# Mutating a minibinder against a bacterial peroxiredoxin

A cysteine near the start of a helix is the landmark of this site. Our target is a thioredoxin-dependent peroxiredoxin from Gammaproteobacteria, a type of enzyme that uses cysteine to reduce peroxides.

Target sequence: MRRLLTLIALCFATASAWAAGPNVGDQAPDFHLQDQKGDWHTLETHKGQWLVLYFYPKDFTAGCTTEVCTYRDDTAKLHKAGAVVLGVSLDDVKSHKEFAEKYHVPFPLLSDADSAVAVKYDVLTTTPTGQKYARRETFLVDPSGKIVKVYKDVDPEKNSGQVLADIASLKKGA

The starting design, a 74-residue minibinder: SDEEFRAKERMDALFLIVELEAARARLKRLLRESSSPADRRRIVRAYRRFVRLSKIQYVLAILEARREHRAAQQ

Predicted starting complex, target first:
């Protein structure tokens, strides 16, 4: 009886701890990652601005190339809206440098090589054969560091435009 | 090395599969959400275009990597 009630209480506690990743209204999880130039970025570095934090599976793949190029093409509009774009993948700094040079990426690509940030954002997954990668998900963070929108199942061709429109809408409601 | 090059080729192929599976899941969701035949045709055309472009880009990347690998062997 008491052992069964203890197990039920533990299941309830673990169920509460199973609330997936950061949600709208939460403070964005901290990070400390290098970009393709070796410069360090944190959440605090970017407070005071809208932050578009987009995760992607791997440099040089078709979807990731499409996504980085659409964000590149929208960079001026996003910057005018008061937003900074950061891309995050598990690739290393050298890979990001090569990727950014090839496609003329003007915003930071952050290296989460140990997957710690992907775990914090609940975007870490694996291929069928066990290789780790970050899902294609985007987090829109307001100037105070609060998550105001989460984009799951991202269409790499459309997400930058969706984010730009959402920033405009949210700024009007401010 | 030849082993590192072949491992990279396998990794690139694996991530092509990851991208195509994600695109197929997105297609299925968009079709469930659409009620218009014209919208469904548009959704399918966009999906087919994405798959075609992804495969072409993968092949071009592989050919470029193979040229670079052969040059490094000399």

The binder faces the target's Cys64 and nearby loops with two helices. Each mutant is built from, and compared with, the working design, the best so far. Every structure, gain, loss and tie here is calculated, not measured.

## R26E and E64K

Q: What happens when R26E and E64K reverse a charge on each helix?

A: Predicted affinity decreases. The binder's Arg26 gives up a hydrogen bond to the target's Val154 backbone and its packing against Asp155, while the binder's Glu64 loses its salt bridge to Lys102. Neither replacement finds a steady partner, and the binder docks differently. Both new charges match those of their former neighbours, so repulsion is a likely cause. The starting design stays.

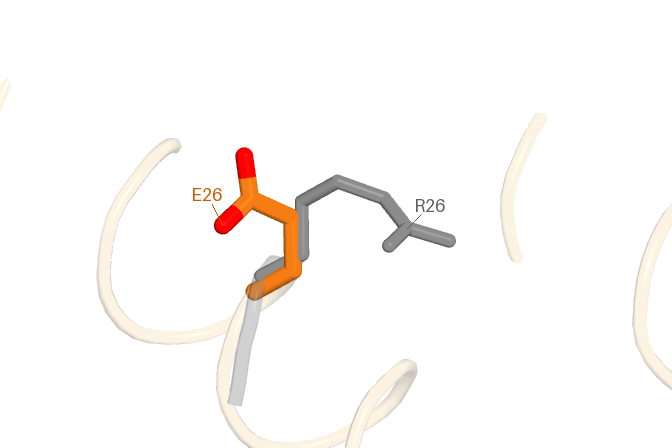
R26E, with the old binder laid onto the new pose and no target residue near enough to draw; close-ups show old side chains in gray, new ones in orange and target residues in blue. These views use one predicted model apiece and draw its polar contacts as dashes; the discussion ignores those that don't recur across predictions.

## F50Y and L53K

Q: How do F50Y and L53K, both on helix 2, fare?

A: The mutant scores above the start and becomes the working design. Leu53 has no steady contact, whereas Lys53 forms a salt bridge with the target's Glu157. Tyr50 keeps the ring's packing on the target's Pro156 and trades Gly63 for Glu157. Elsewhere, the binder's Arg26 gains a salt bridge to Asp155, although its Glu19 loses hydrogen bonds to Thr61 and Cys64. A better match to this acidic loop plausibly explains the gain.

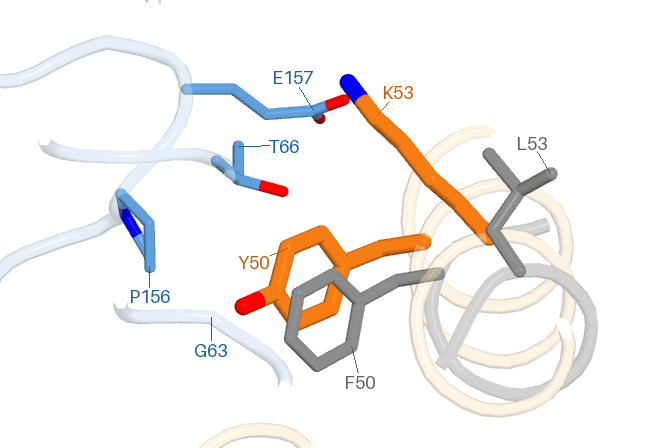
F50Y and L53K with target residues Gly63, Thr66, Pro156 and Glu157.

## V18I and A22E

Q: What comes of V18I and A22E on helix 1?

A: The modelled interaction gets stronger, and both mutations are carried forward. Val18 packs on the target's Tyr133; the larger Ile18 also reaches Thr127. Glu22 packs against the target's Arg136 and forms a salt bridge with it, where alanine has no lasting contact. The binder's Glu19 also hydrogen bonds again to Thr61 and the Gly63 and Cys64 backbone. Packing and charge may both contribute.

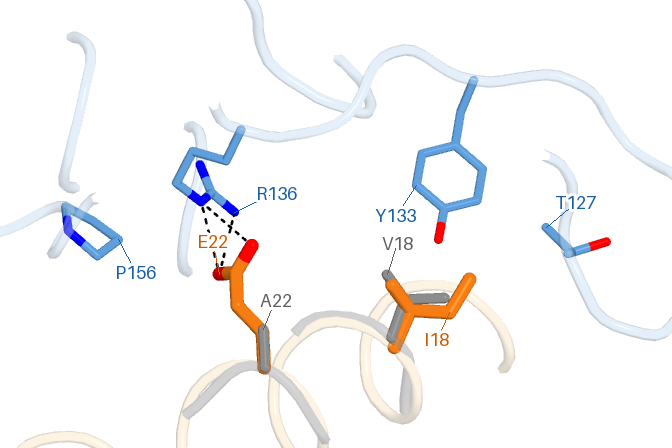
V18I and A22E with the target's Thr127, Tyr133, Arg136 and Pro156.

## R26Y and Y50K

Q: What if R26Y adds a ring to helix 1 and Y50K takes one from helix 2?

A: Predicted affinity decreases sharply, so the working design stands. Tyr26 still packs on the target's Asp155 but lacks arginine's salt bridge and its hydrogen bond to Val154. Lys50 picks up a salt bridge to Asp155, yet abandons the packing on Pro156 and Glu157. Relocating the positive charge apparently cannot repay those losses.

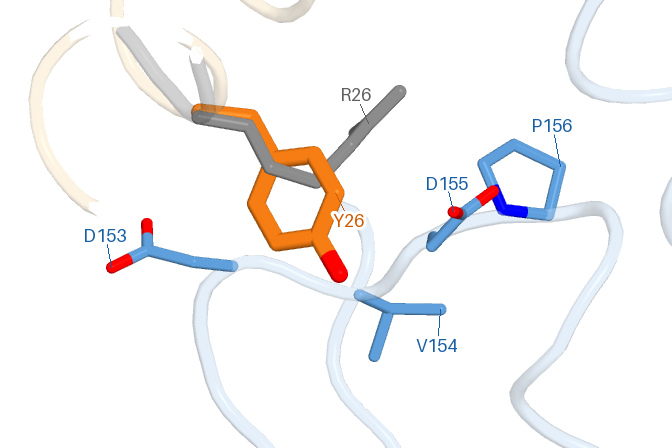
R26Y beside the target's Asp153, Val154, Asp155 and Pro156.

## F15Q and E19Y

Q: How does helix 1 take F15Q and E19Y?

A: This mutant scores far below the working design and is dropped. Phe15 lies against the target's Pro57, Lys58, Thr61, Thr127 and Tyr133; polar Gln15 keeps only Thr61. Tyr19 rests on the target's Ala62, without glutamate's hydrogen bonds or its salt bridge to Arg136. The pose shifts, probably because a hydrophobic anchor and a polar one vanish together.

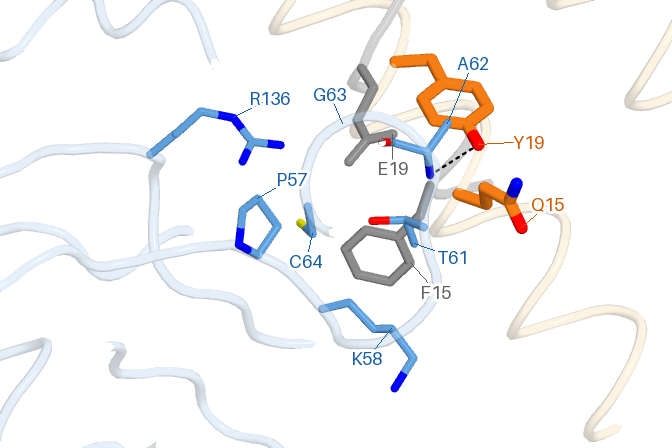
E19Y and F15Q with target residues Pro57, Lys58, Thr61, Ala62, Gly63, Cys64 and Arg136.

## F15M and K53A

Q: Where do F15M and K53A leave the design?

A: The modelled interaction gets weaker, and neither is kept. Met15 preserves much of phenylalanine's packing but misses the target's Thr127. Ala53 cannot replace lysine's salt bridge to Glu157. A flexible chain may cover this surface less well than a ring, though the lost charge could equally be responsible.

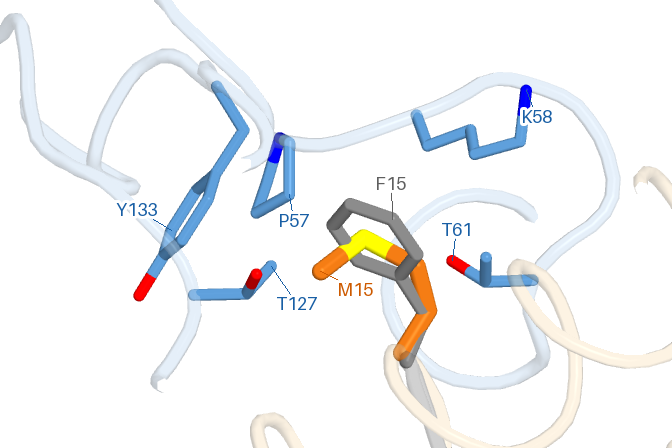
F15M among the target's Pro57, Lys58, Thr61, Thr127 and Tyr133.

## E19K and K53E

Q: What does exchanging charges through E19K and K53E do?

A: Predicted affinity decreases steeply, and we discard the mutant. No reliable binding arrangement emerges, so there are no new contacts to read. In the working design, Glu19 pairs with the target's Arg136 and Lys53 with Glu157. Reversing them would presumably bring like charges together at both places.

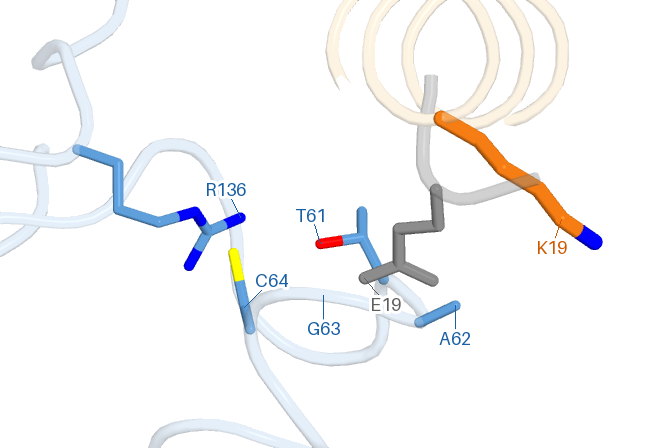
E19K with target residues Thr61, Ala62, Gly63, Cys64 and Arg136.

## E19K and E22S

Q: And if E19K comes with E22S instead?

A: The result scores far below the working design, which remains in place. Both glutamates that pair with the target's Arg136 are gone, and the binder settles in a different pose. Lys19 now forms a salt bridge with the target's Asp39, and Ser22 hydrogen bonds to its Gln49. These look like incidental contacts of a displaced binder.

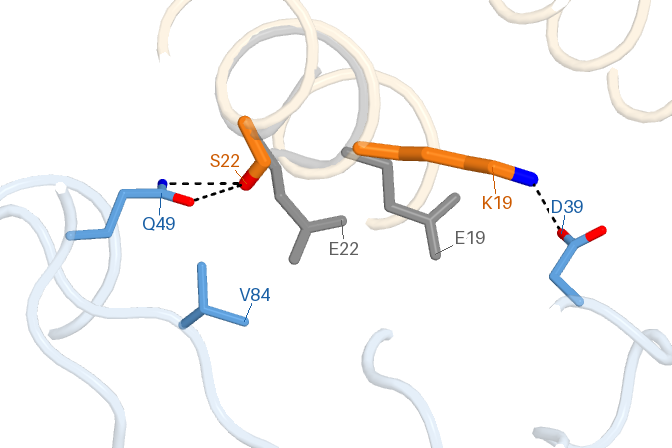
E19K and E22S, with the old binder laid onto the new pose, and the target's Asp39, Gln49 and Val84.

## E19R and E22K

Q: What is the effect of two basic residues, from E19R and E22K?

A: The modelled interaction gets much weaker, and the pair is set aside. The binder's placement is too uncertain to interpret. Positive side chains would likely repel the target's Arg136, and arginine cannot mimic Glu19 in accepting hydrogen bonds from the backbone around Cys64.

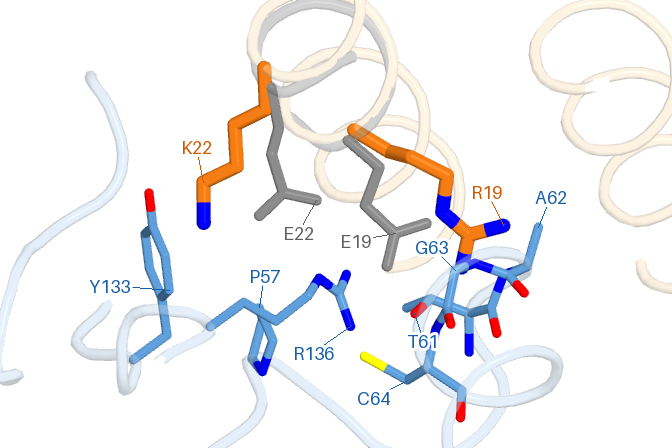
E19R and E22K, laid onto the earlier design's pose, with the target's Pro57, Thr61, Ala62, Gly63, Cys64, Tyr133 and Arg136.

## I18V and R29Q

Q: How do the shorter side chains of I18V and R29Q perform?

A: Predicted affinity decreases, so Ile18 and Arg29 stay. This time valine reaches the target's Thr127 and Tyr133, just as isoleucine does. The clearer change is at binder position 29: arginine packs on Asp153 and forms a salt bridge with it, while neutral glutamine only grazes it. That lost pairing is the likelier cause, though it is not tested alone.

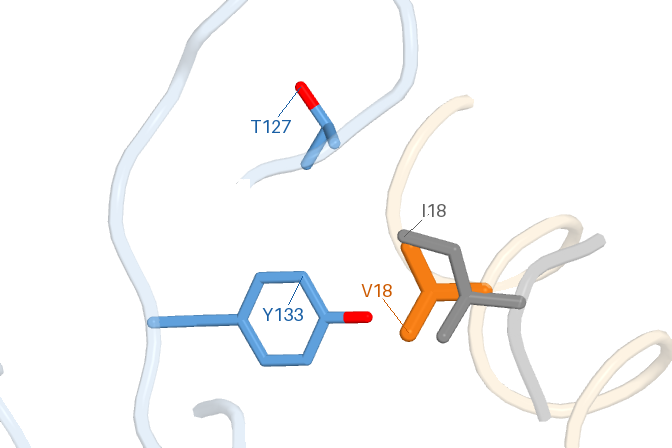
I18V against the target's Thr127 and Tyr133.

## K53R and Q57K

Q: What follows from K53R and Q57K on helix 2?

A: The mutant scores about level with the working design, which we keep. Arg53 merely brushes the target's Glu157, losing lysine's salt bridge despite having the same charge. Lys57 retains glutamine's packing on the target's Ala62 and adds a hydrogen bond to Thr66. The loss and the gain may cancel.

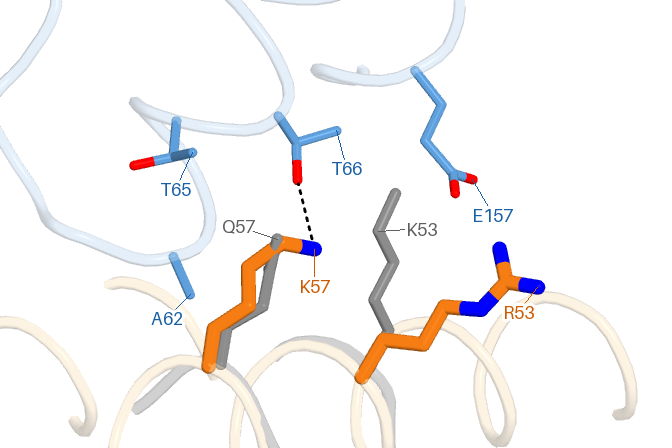
Q57K and K53R with target residues Ala62, Thr65, Thr66 and Glu157.

## F15I and R49K

Q: F15I stays hydrophobic and R49K stays positive, so what changes?

A: The modelled interaction gets weaker, and both are left behind. Ile15 keeps the target's Pro57, Thr61 and Tyr133 but loses Lys58 and Thr127. Lys49 does not sustain arginine's salt bridge to Glu157. The binder's Glu22 also lets go of Arg136, although its Asp12 gains a salt bridge to Lys58. Shape and reach seem to matter even within a chemical class.

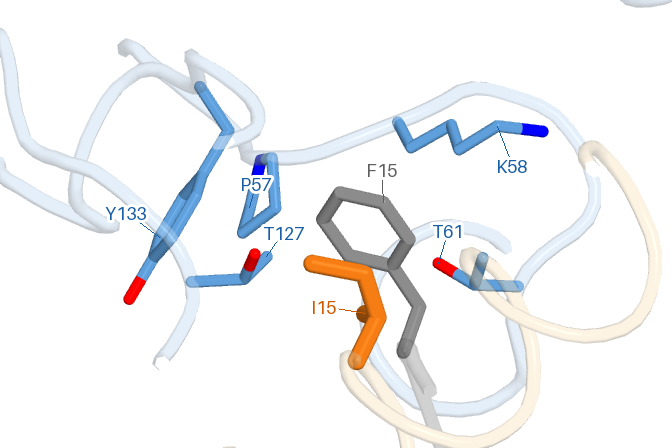
F15I with the target's Pro57, Lys58, Thr61, Thr127 and Tyr133.

## I18L and E64W

Q: What do I18L and the bulky E64W bring?

A: They score below the working design and go no further. Leu18 packs on the target's Thr127 and Tyr133 as isoleucine does. Trp64 makes no steady contact, forfeiting glutamate's salt bridge to the target's Lys102. That probably explains the decline, since added bulk offers little without a surface to cover.

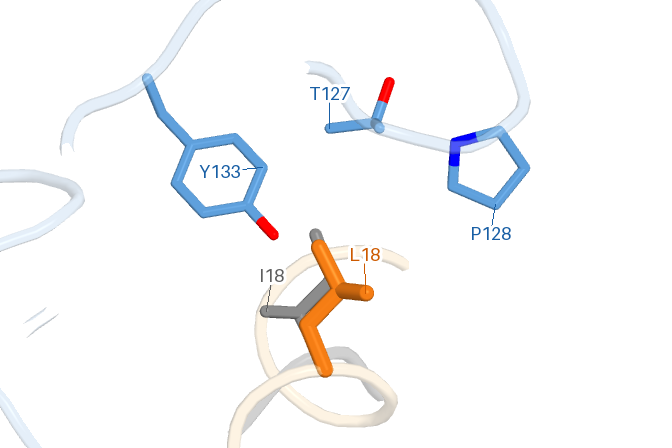
I18L beside the target's Thr127, Pro128 and Tyr133.

## R26Q and R29D

Q: How does the binder respond to R26Q and R29D?

A: Predicted affinity decreases greatly, leaving the working design unchanged. The mutant has no trustworthy pose. The original arginines form salt bridges with the target's Asp155 and Asp153, so removing both and adding an acid likely turns attraction to this loop into repulsion.

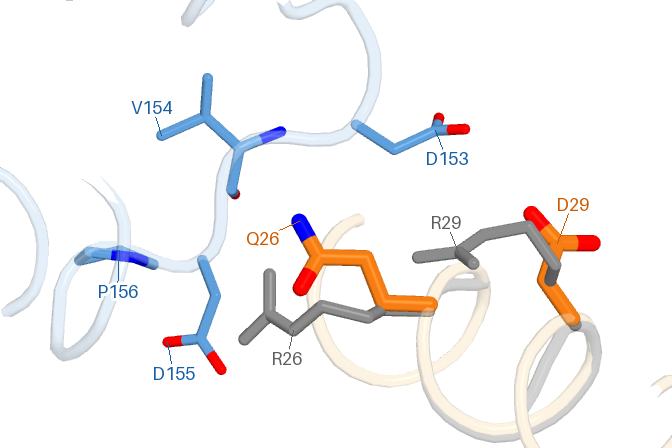
R26Q and R29D, laid onto the earlier design's pose, with the target's Asp153, Val154, Asp155 and Pro156.

## A46E and Q57L

Q: What happens with A46E and Q57L on helix 2?

A: The modelled interaction gets stronger, making this the working design. Ala46 has no steady partner, but Glu46 forms a salt bridge with the target's Lys158. Leu57 packs on the target's Ala62 as glutamine does, and its nonpolar side chain may suit that methyl group better. Either mutation, or both, could supply the gain.

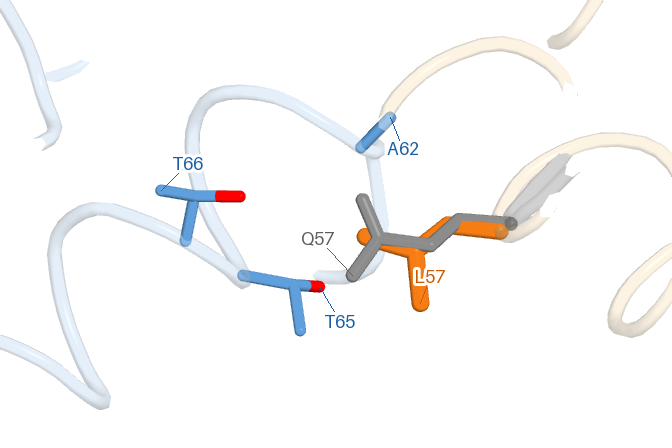
Q57L with the target's Ala62, Thr65 and Thr66.

## E22Q and K53L

Q: What if E22Q and K53L each neutralize a charge?

A: The mutant scores below the working design and is not adopted. Gln22 and Leu53 make only glancing contact with the target's Arg136 and Glu157, where their predecessors form salt bridges. The binder's Glu19 also loses its hydrogen bonds to Thr61, Gly63 and Cys64. Because glutamine is close to glutamate in size, the contact at position 22 seems to depend on charge.

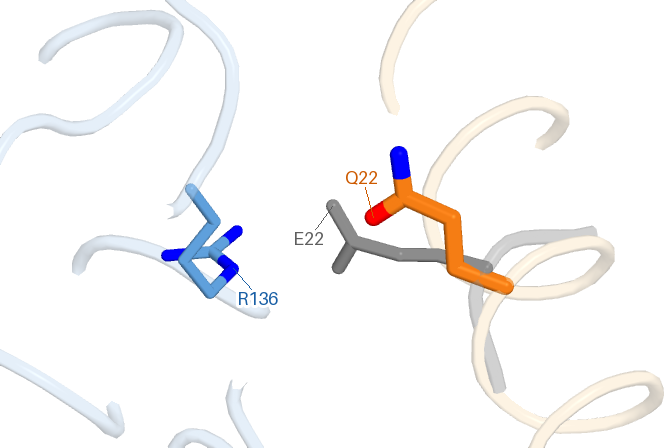
E22Q beside the target's Arg136.

## The final design

The best design carries V18I, A22E, A46E, F50Y, L53K and Q57L. It scores far above the start, and its interface is predicted with confidence.

Final sequence: SDEEFRAKERMDALFLIIELEEARARLKRLLRESSSPADRRRIVREYRRYVRKSKILYVLAILEARREHRAAQQ

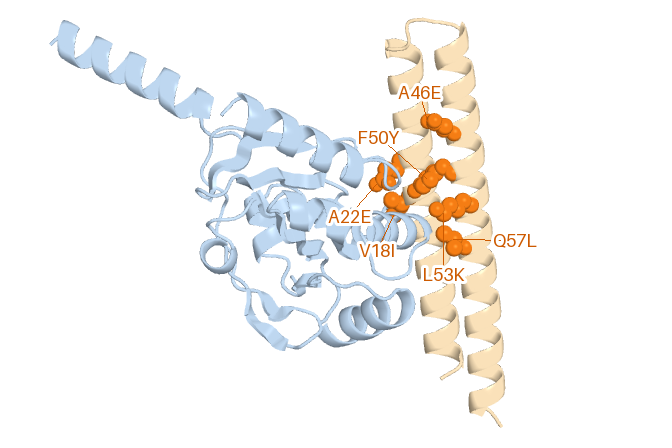
The whole final complex, with the target pale blue, the binder pale orange and side chains that differ from the start as orange spheres.

## What this target wants

These mutations come in pairs, so preferences at single positions are inferences. On helix 1, the predictions favor a broad aromatic ring at position 15, covering the target's Pro57, Thr127 and Tyr133, with a branched hydrophobic residue at 18. They favor glutamates at 19 and 22 facing Arg136, with Glu19 also hydrogen bonding to the backbone around Cys64. Arginines at 26 and 29 suit the target's Asp155 and Asp153.

On helix 2, they favor a ring at 50 against the target's Pro156, and Arg49 and Lys53 toward Glu157. Glutamates at 46 and 64 meet the target's Lys158 and Lys102. Position 57 looks more tolerant, with leucine against Ala62 in the best design.

The predictions argue against replacing the ring at 15 or neutralizing paired charges. Above all, they disfavor positive residues facing the target's Arg136 and acids facing its Asp153 to Glu157 stretch.